Scientist: The target is a ribbon-helix-helix domain-containing protein from Azospirillum: MQMRNIRVNGKRTSMKLMPVEWESLEEICTREHMTMSELVSKIDAERQDSDNLTGCVRVFALCYFRKAAGLSEPMPRHRAPETIAYAAE

The starting design is a 63-residue minibinder: MMTKVRAVRMFKRILKKAEGTDSYYVRKFKYFAYIFIYLVENGLVPLTPKDEADAAEEAAEEK

Predicted starting complex, target first:
């Protein structure tokens, strides 16, 4: 686990992620032309109250690389997107 | 709103679809998906009452 301090929507926030997870987020930042602060702030703004930020960041990366890999959701019209963190890019 | 329990089910289906595929982005996806599934199934992340209801409903259906 590696801790980094990030400014998230104007607040200093401490996050602990594995080194490979930080590398993955940095790749997303590069592809999207965002800083880590901007990316995490966007994720934080969209998260549900019951989810912690670290969990939301991991889910965002999960969905991002699922899309980048071309792995579409196999689920039929089962439900509208109920949780942005799970279904959104 | 998709619960964590339903998300686990969805990601397991996608993992099965990706079985035998090995590319950079597929490896990244698998990493995060397996961690998500592990955390949810072992009770290492907070569950909402809706998550708990879905888990009970799913367990009843699987039996």
């Amino acid at each position: 686990m590696q801790m980094r301090n990030i400014r998230v929507n104007g607040k200093r926030t401490s996050m602990k992620l594995m080194p490979v997870e930080w590398e993955s987020l940095e790749e997303i930042c590069t592809r999207e032309h965002m800083t880590m602060s901007e990316l995490v702030s966007k994720i934080d703004a969209e998260r549900q109250d019951s989810d912690n930020l670290t969990g939301c960041v991991r889910v965002f990366a999960l969905c991002y690389f699922r899309k980048a890999a071309g792995l579409s959701e196999p689920m039929p019209r089962h439900r509208a997107p109920e949780t942005i963190a799970y279904a959104a890019e | 709103m998709m619960t964590k329990v339903r998300a686990v089910r969805m990601f397991k289906r996608i993992l099965k679809k990706a079985e035998g595929t090995d590319s950079y982005y597929v490896r990244k996806f698998k990493y995060f998906a397996y961690i998500f599934i592990y955390l949810v199934e072992n009770g290492l992340v907070p569950l909402t009452p809706k998550d708990e209801a879905d888990a009970a409903e799913e367990a009843a259906e699987e039996k």

Where do they meet?

Colleague: The binder's helix 2 lies against target helices, covering hydrophobic V59, L62 and F65 and reaching polar E21, S24 and E27. Helix 1 extends the contact to the target's loop residues L71 and E73. All structures and binding changes here are computed, not measured.

Scientist: What does the first step do, with I14A in helix 1 and Y31R in helix 2?

Colleague: Predicted binding is about the same, so the start remains our baseline, the best design so far. Shortening I14 trades target L71 and E73 for R66, while arginine loses the tyrosine's packing against target V20 and E21. The binder shifts, gaining contacts elsewhere that may compensate.

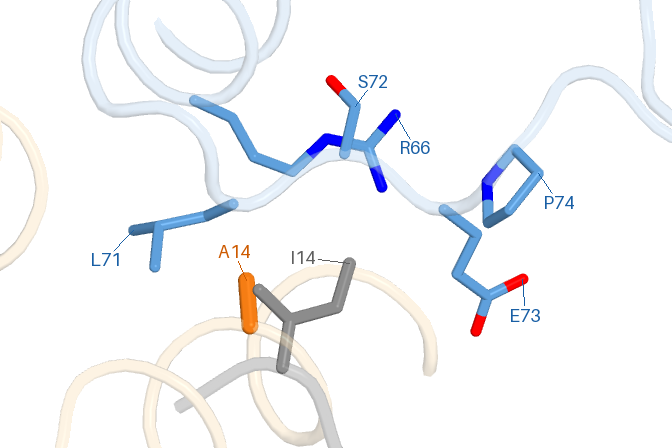
I14A is shown with the old side chain gray, the new one orange, and target R66, L71 and E73 blue. In every panel, a dashed line is a polar contact in that particular model; the description keeps to bonds found in a majority of the models.

Scientist: And K28E with L39Q, both in helix 2?

Colleague: That pair is predicted to bind far more weakly, with no reliable placement. Binder K28 hydrogen-bonds to target S24 and leans on F65, whereas L39 has no steady partner. Glutamate might be repelled by the target's nearby E27.

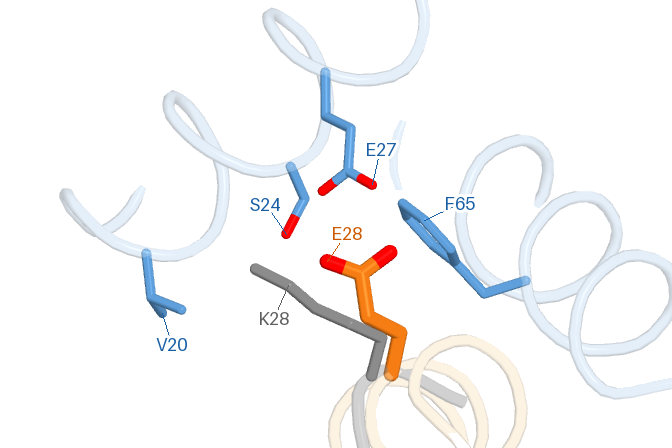
K28E is overlaid on the baseline pose beside target S24, E27 and F65.

Scientist: What about K28T alone?

Colleague: It too is predicted to bind far more weakly. Threonine is neutral, so repulsion cannot explain both results. Lysine's reach toward target S24 and F65, or its positive charge, probably matters.

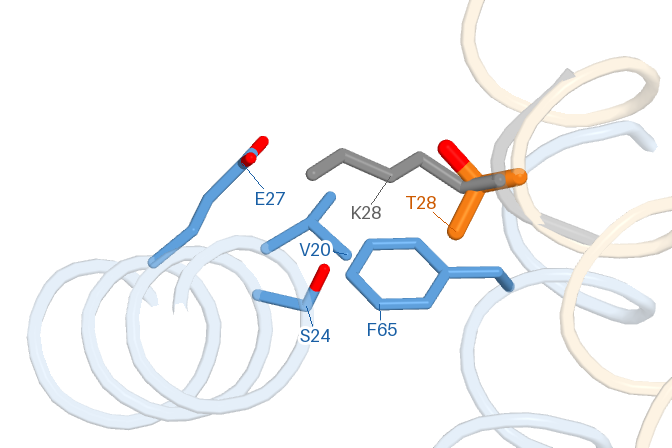
K28T is overlaid near target S24, E27 and F65.

Scientist: How does Y31R fare by itself?

Colleague: Predicted binding is much weaker, and no dependable pose emerges. Losing the ring against target V20 and E21 may contribute, but the contacts don't explain why this substitution is tolerated alongside I14A.

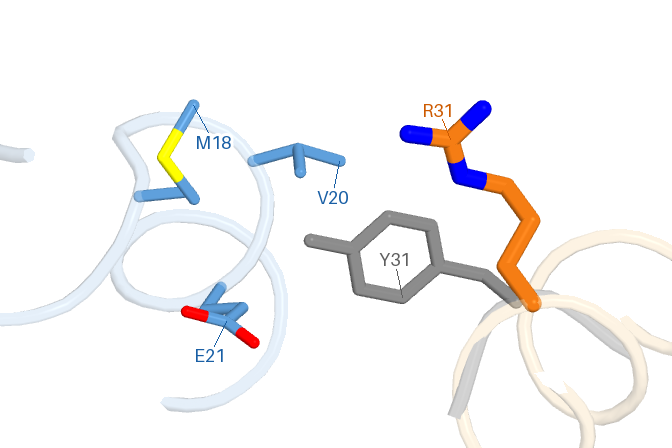
Y31R is overlaid beside target M18, V20 and E21.

Scientist: What about M1I, at the binder's N-terminus?

Colleague: The variant is predicted to bind far more weakly. The methionine only grazes target Q48, so its contacts cannot account for so large an effect.

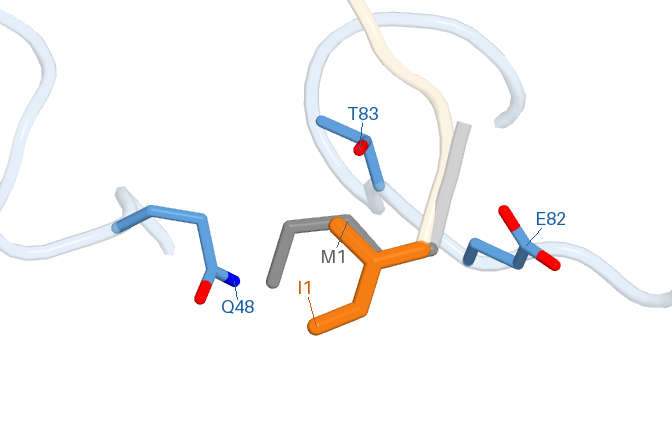
M1I is overlaid near target Q48, E82 and T83.

Scientist: And Y31H?

Colleague: Again, predicted binding drops sharply. Histidine keeps a ring, but a smaller, more polar one, which apparently cannot replace tyrosine against target V20 and E21 in this design.

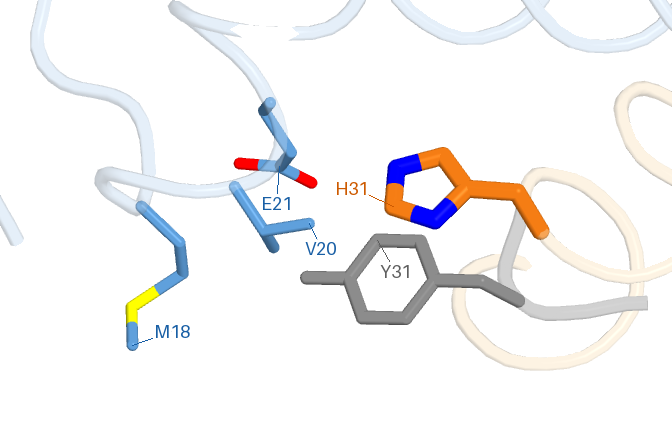
Y31H is overlaid next to target M18, V20 and E21.

Scientist: Suppose K17T in helix 1 accompanies Y25K in helix 2?

Colleague: The binder is predicted to bind far more weakly. Its K17 merely brushes target S72, but Y25 hydrogen-bonds to target E27 and R31 and covers F65, A68 and A69. A charge on that nonpolar patch is the likelier cause, though it isn't isolated.

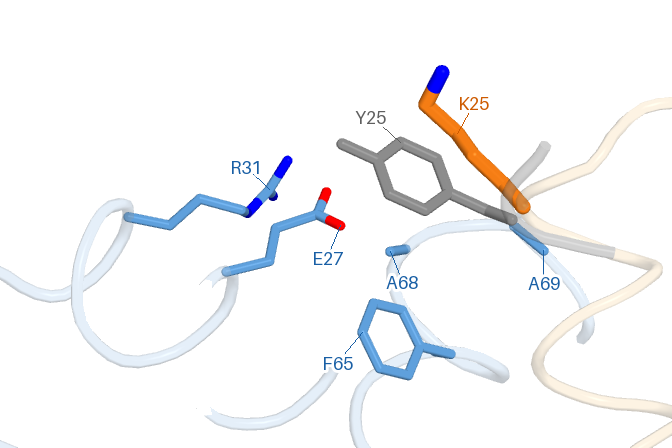
Y25K is overlaid among target E27, R31, F65, A68 and A69.

Scientist: What comes of F11A in helix 1 with F32L in helix 2?

Colleague: This design is predicted to bind more tightly and becomes the baseline. Alanine gives up target L62, while leucine keeps target E21, S24, A61 and F65 but releases R58 and L62. The pose shifts, bringing binder M1 and A7 onto target V59. Less bulk may let the helices settle differently, but neither substitution can be credited alone.

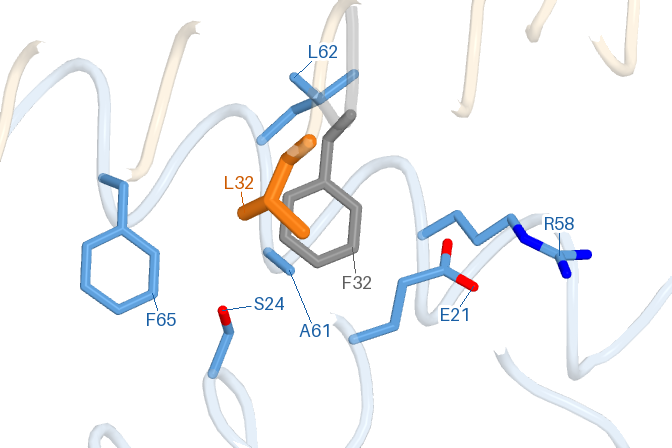
F32L is shown among target E21, S24, R58, A61, L62 and F65.

Scientist: And Y24R with I35H, along helix 2?

Colleague: Predicted binding is essentially unchanged, so neither is kept. Arginine replaces tyrosine's hydrogen bond and packing at target E27 with a salt bridge. Histidine retains target M18 and adds a hydrogen bond to E21. Such polar contacts may only repay the cost of shedding water.

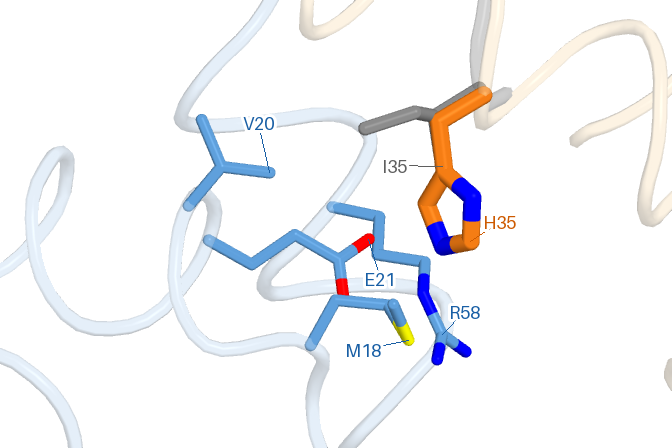
I35H appears beside target M18, V20 and E21.

Scientist: What if Y25F is paired with Y31R?

Colleague: The combination is predicted to bind more tightly, and both enter the baseline. Phenylalanine loses the hydrogen bond to target R31 but still rests on R31, F65, A68 and A69, suggesting the hydroxyl is dispensable. The new arginine touches target V20, as the tyrosine did. Binder K4 and R13 gain salt bridges to target D51 and E73, respectively, although the two chains' D51 residues also draw close. The effect of Y31R seems to depend on the surrounding sequence.

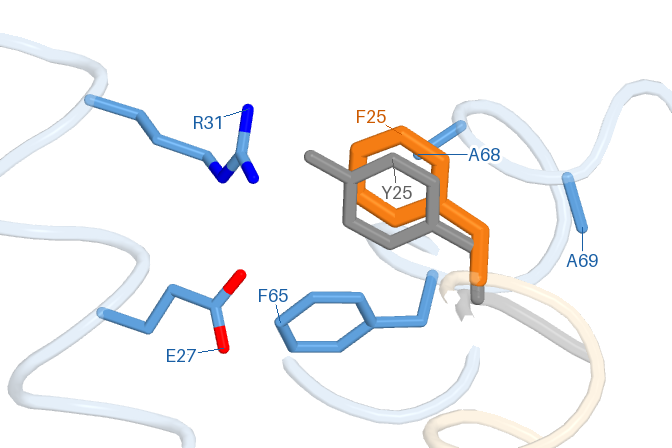
Y25F is shown with target E27, R31, F65, A68 and A69.

Scientist: How about L32H?

Colleague: It is predicted to bind far more weakly. Leucine nestles against target A61, L62 and F65, whereas histidine has no steady partner and the binder moves. This spot accepts phenylalanine and leucine, so polarity is probably the problem.

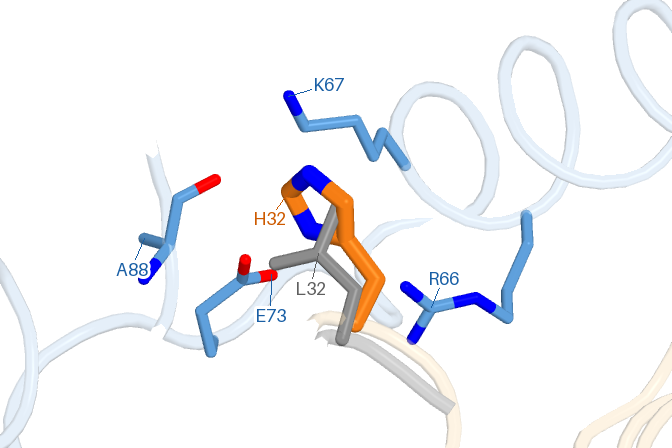
L32H is shown with the old binder laid onto the new pose, near target R66, K67 and E73.

Scientist: And M1S?

Colleague: With serine, the design is predicted to bind more tightly, making it the baseline. Methionine's contacts with target C56 and V59 disappear, and serine makes no lasting ones. That explains neither this gain nor the earlier loss with isoleucine.

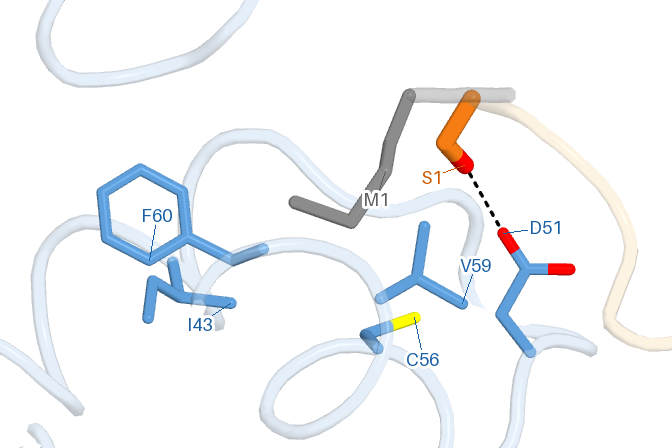
M1S appears with target D51, C56 and V59.

Scientist: What about the neighboring substitutions Y24F and F25K?

Colleague: Predicted binding is far weaker, with no trustworthy pose. Y24F removes the hydroxyl that bonds to target E27, and F25K removes the ring covering target F65, A68 and A69. Both designs with lysine here fare badly, though each carries another change.

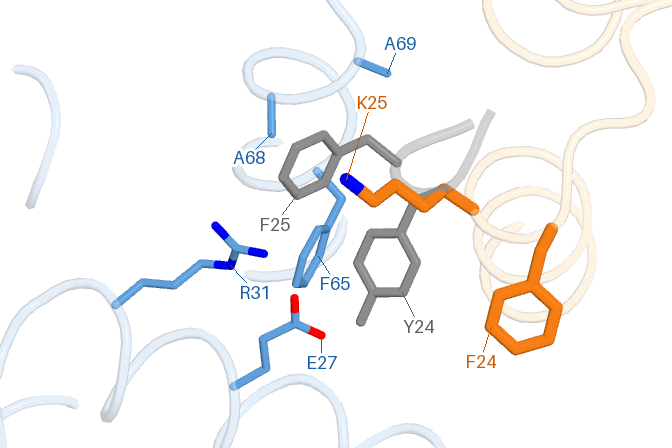
F25K and Y24F are overlaid near target E27, R31, F65, A68 and A69.

Scientist: What does the binder's R31L do?

Colleague: That variant is predicted to bind much more weakly. The arginine now only skims target V20, so direct contacts offer little explanation. A hydrophobic leucine may be poorly suited to the interface's edge.

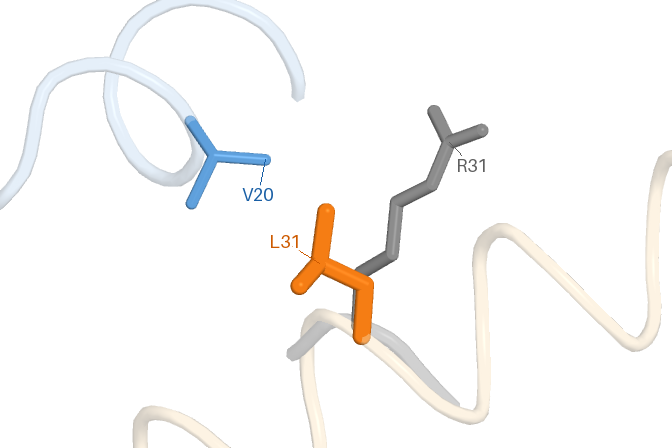
R31L is overlaid beside target V20.

Scientist: And F29M in helix 2, with V45N in the following loop?

Colleague: This step gives weaker predicted binding. Methionine keeps target F65 and R66 but exchanges L62 for L71, and the pose shifts, pulling binder A7 and M10 off their partners. Either residue at 45 hardly reaches target R58, so the lost ring is the more plausible cause.

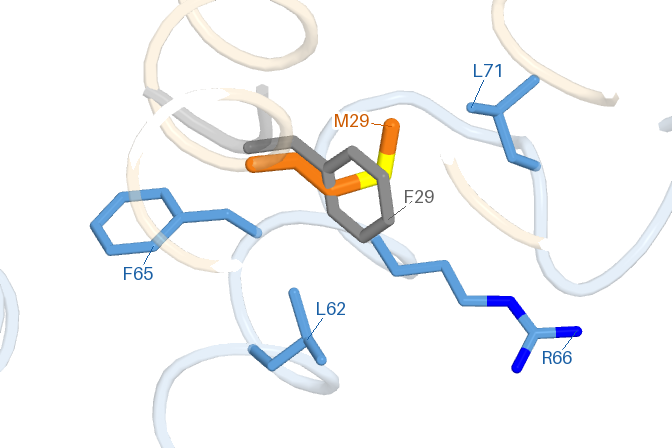
F29M is shown among target L62, F65, R66 and L71.

Scientist: How about K4Q in helix 1 with F36I in helix 2?

Colleague: The pair is predicted to bind far more weakly. In this baseline K4 only brushes target N52 and G55, while F36 spans target R58, V59 and L62. Shorter, branched isoleucine may not cover that surface, although K4Q could contribute.

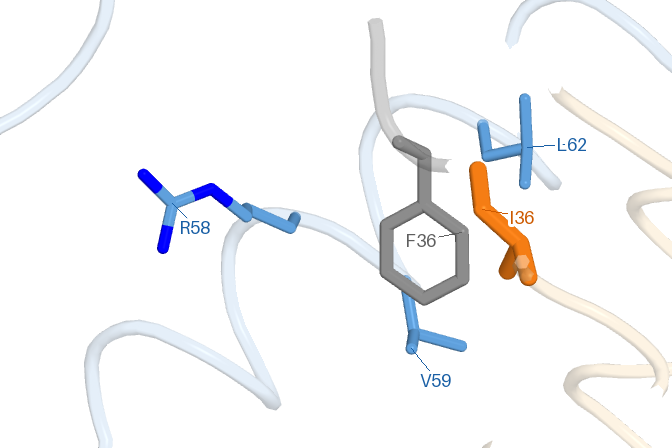
F36I is overlaid against target R58, V59 and L62.

Scientist: What about K50Q, in helix 3?

Colleague: Predicted binding stays level, and the baseline stands. Neither side chain holds a target contact, which fits the indifference.

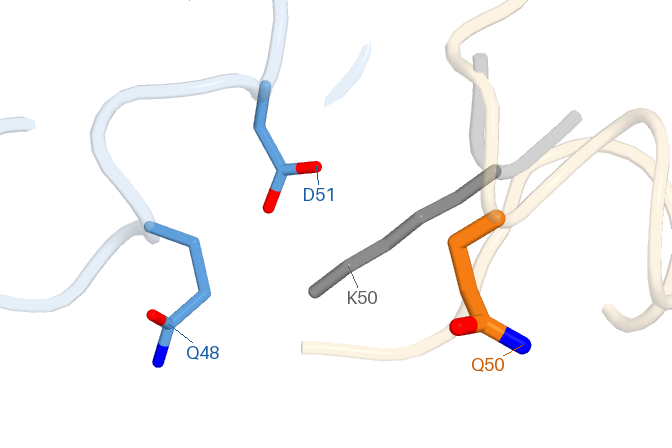
K50Q appears with target Q48 and D51.

Scientist: And F25E with F29D?

Colleague: That design is predicted to bind far more weakly and has no convincing placement. The two rings cover target L62, F65, A68 and A69 between them. Burying carboxylates there is probably too costly, even with target R31 and R66 nearby.

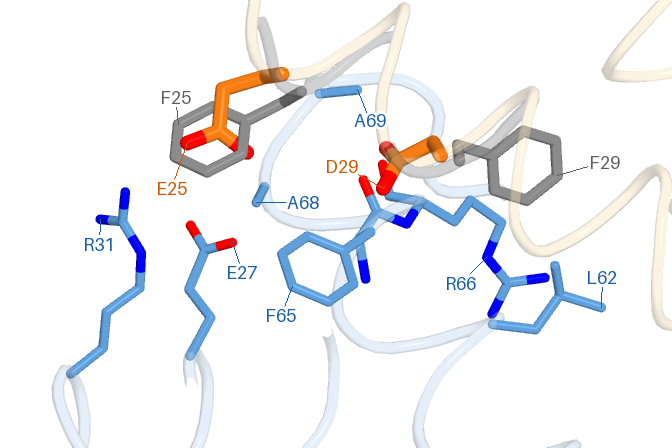
F25E and F29D are overlaid among target R31, L62, F65 and R66.

Scientist: What happens with A11N in helix 1 and P46L in the loop after helix 2?

Colleague: Predicted binding falls steeply. A11 and P46 make only glancing contact with target L62 and N52, respectively. The cause may instead be the binder's shape, since asparagine favors helices less than alanine does and proline stiffens loops.

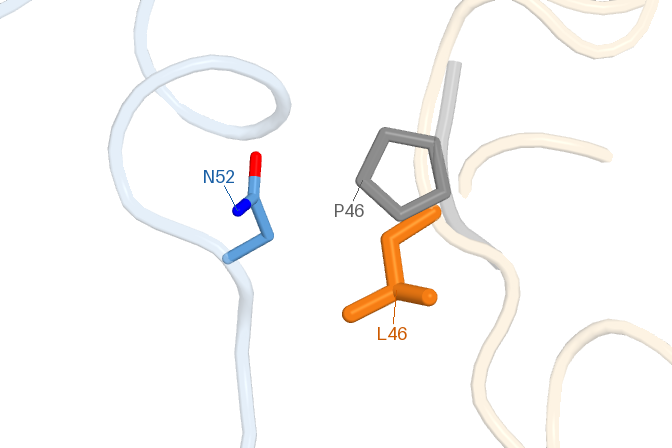
P46L is overlaid near target N52.

Scientist: Which design is best overall?

Colleague: The baseline carrying M1S, F11A, Y25F, Y31R and F32L, which has a confidently modelled interface and is predicted to bind far more tightly than the start: SMTKVRAVRMAKRILKKAEGTDSYFVRKFKRLAYIFIYLVENGLVPLTPKDEADAAEEAAEEK

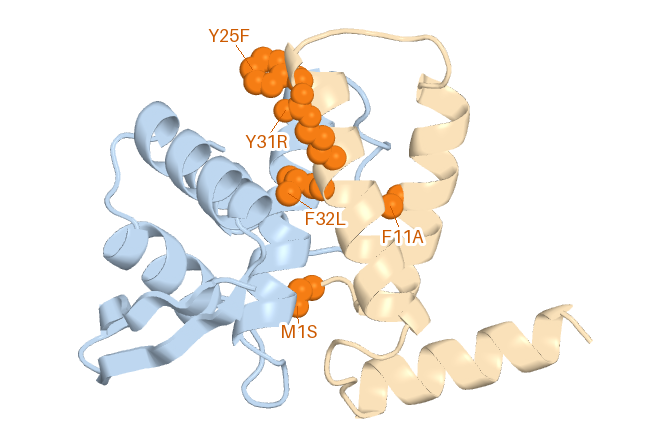
The final complex shows the target in pale blue and the binder in pale orange, with side chains that differ from the start as orange spheres.

Scientist: So what does this target want from a binder?

Colleague: The predictions favor a hydrophobic face on helix 2, with aromatic rings at 25, 29 and 36 and leucine at 32, covering the target's V59, A61, L62, F65, A68 and A69. Beside it, they favor a long, positive K28 reaching target S24 and E27, and a polar partner for E27 at binder position 24. In helix 1, nonpolar A7, M10 and I14 extend the packing, while R13 pairs with target E73.

They disfavor charged or polar residues on the hydrophobic face, shortening K28 and, less certainly, removing the rings at 29 and 36. Binder positions 1 and 31 matter more than their contacts suggest. Serine and arginine suit this design, whereas isoleucine at 1 and leucine at 31 fare poorly where tried, so substitutions there need judging in each new context.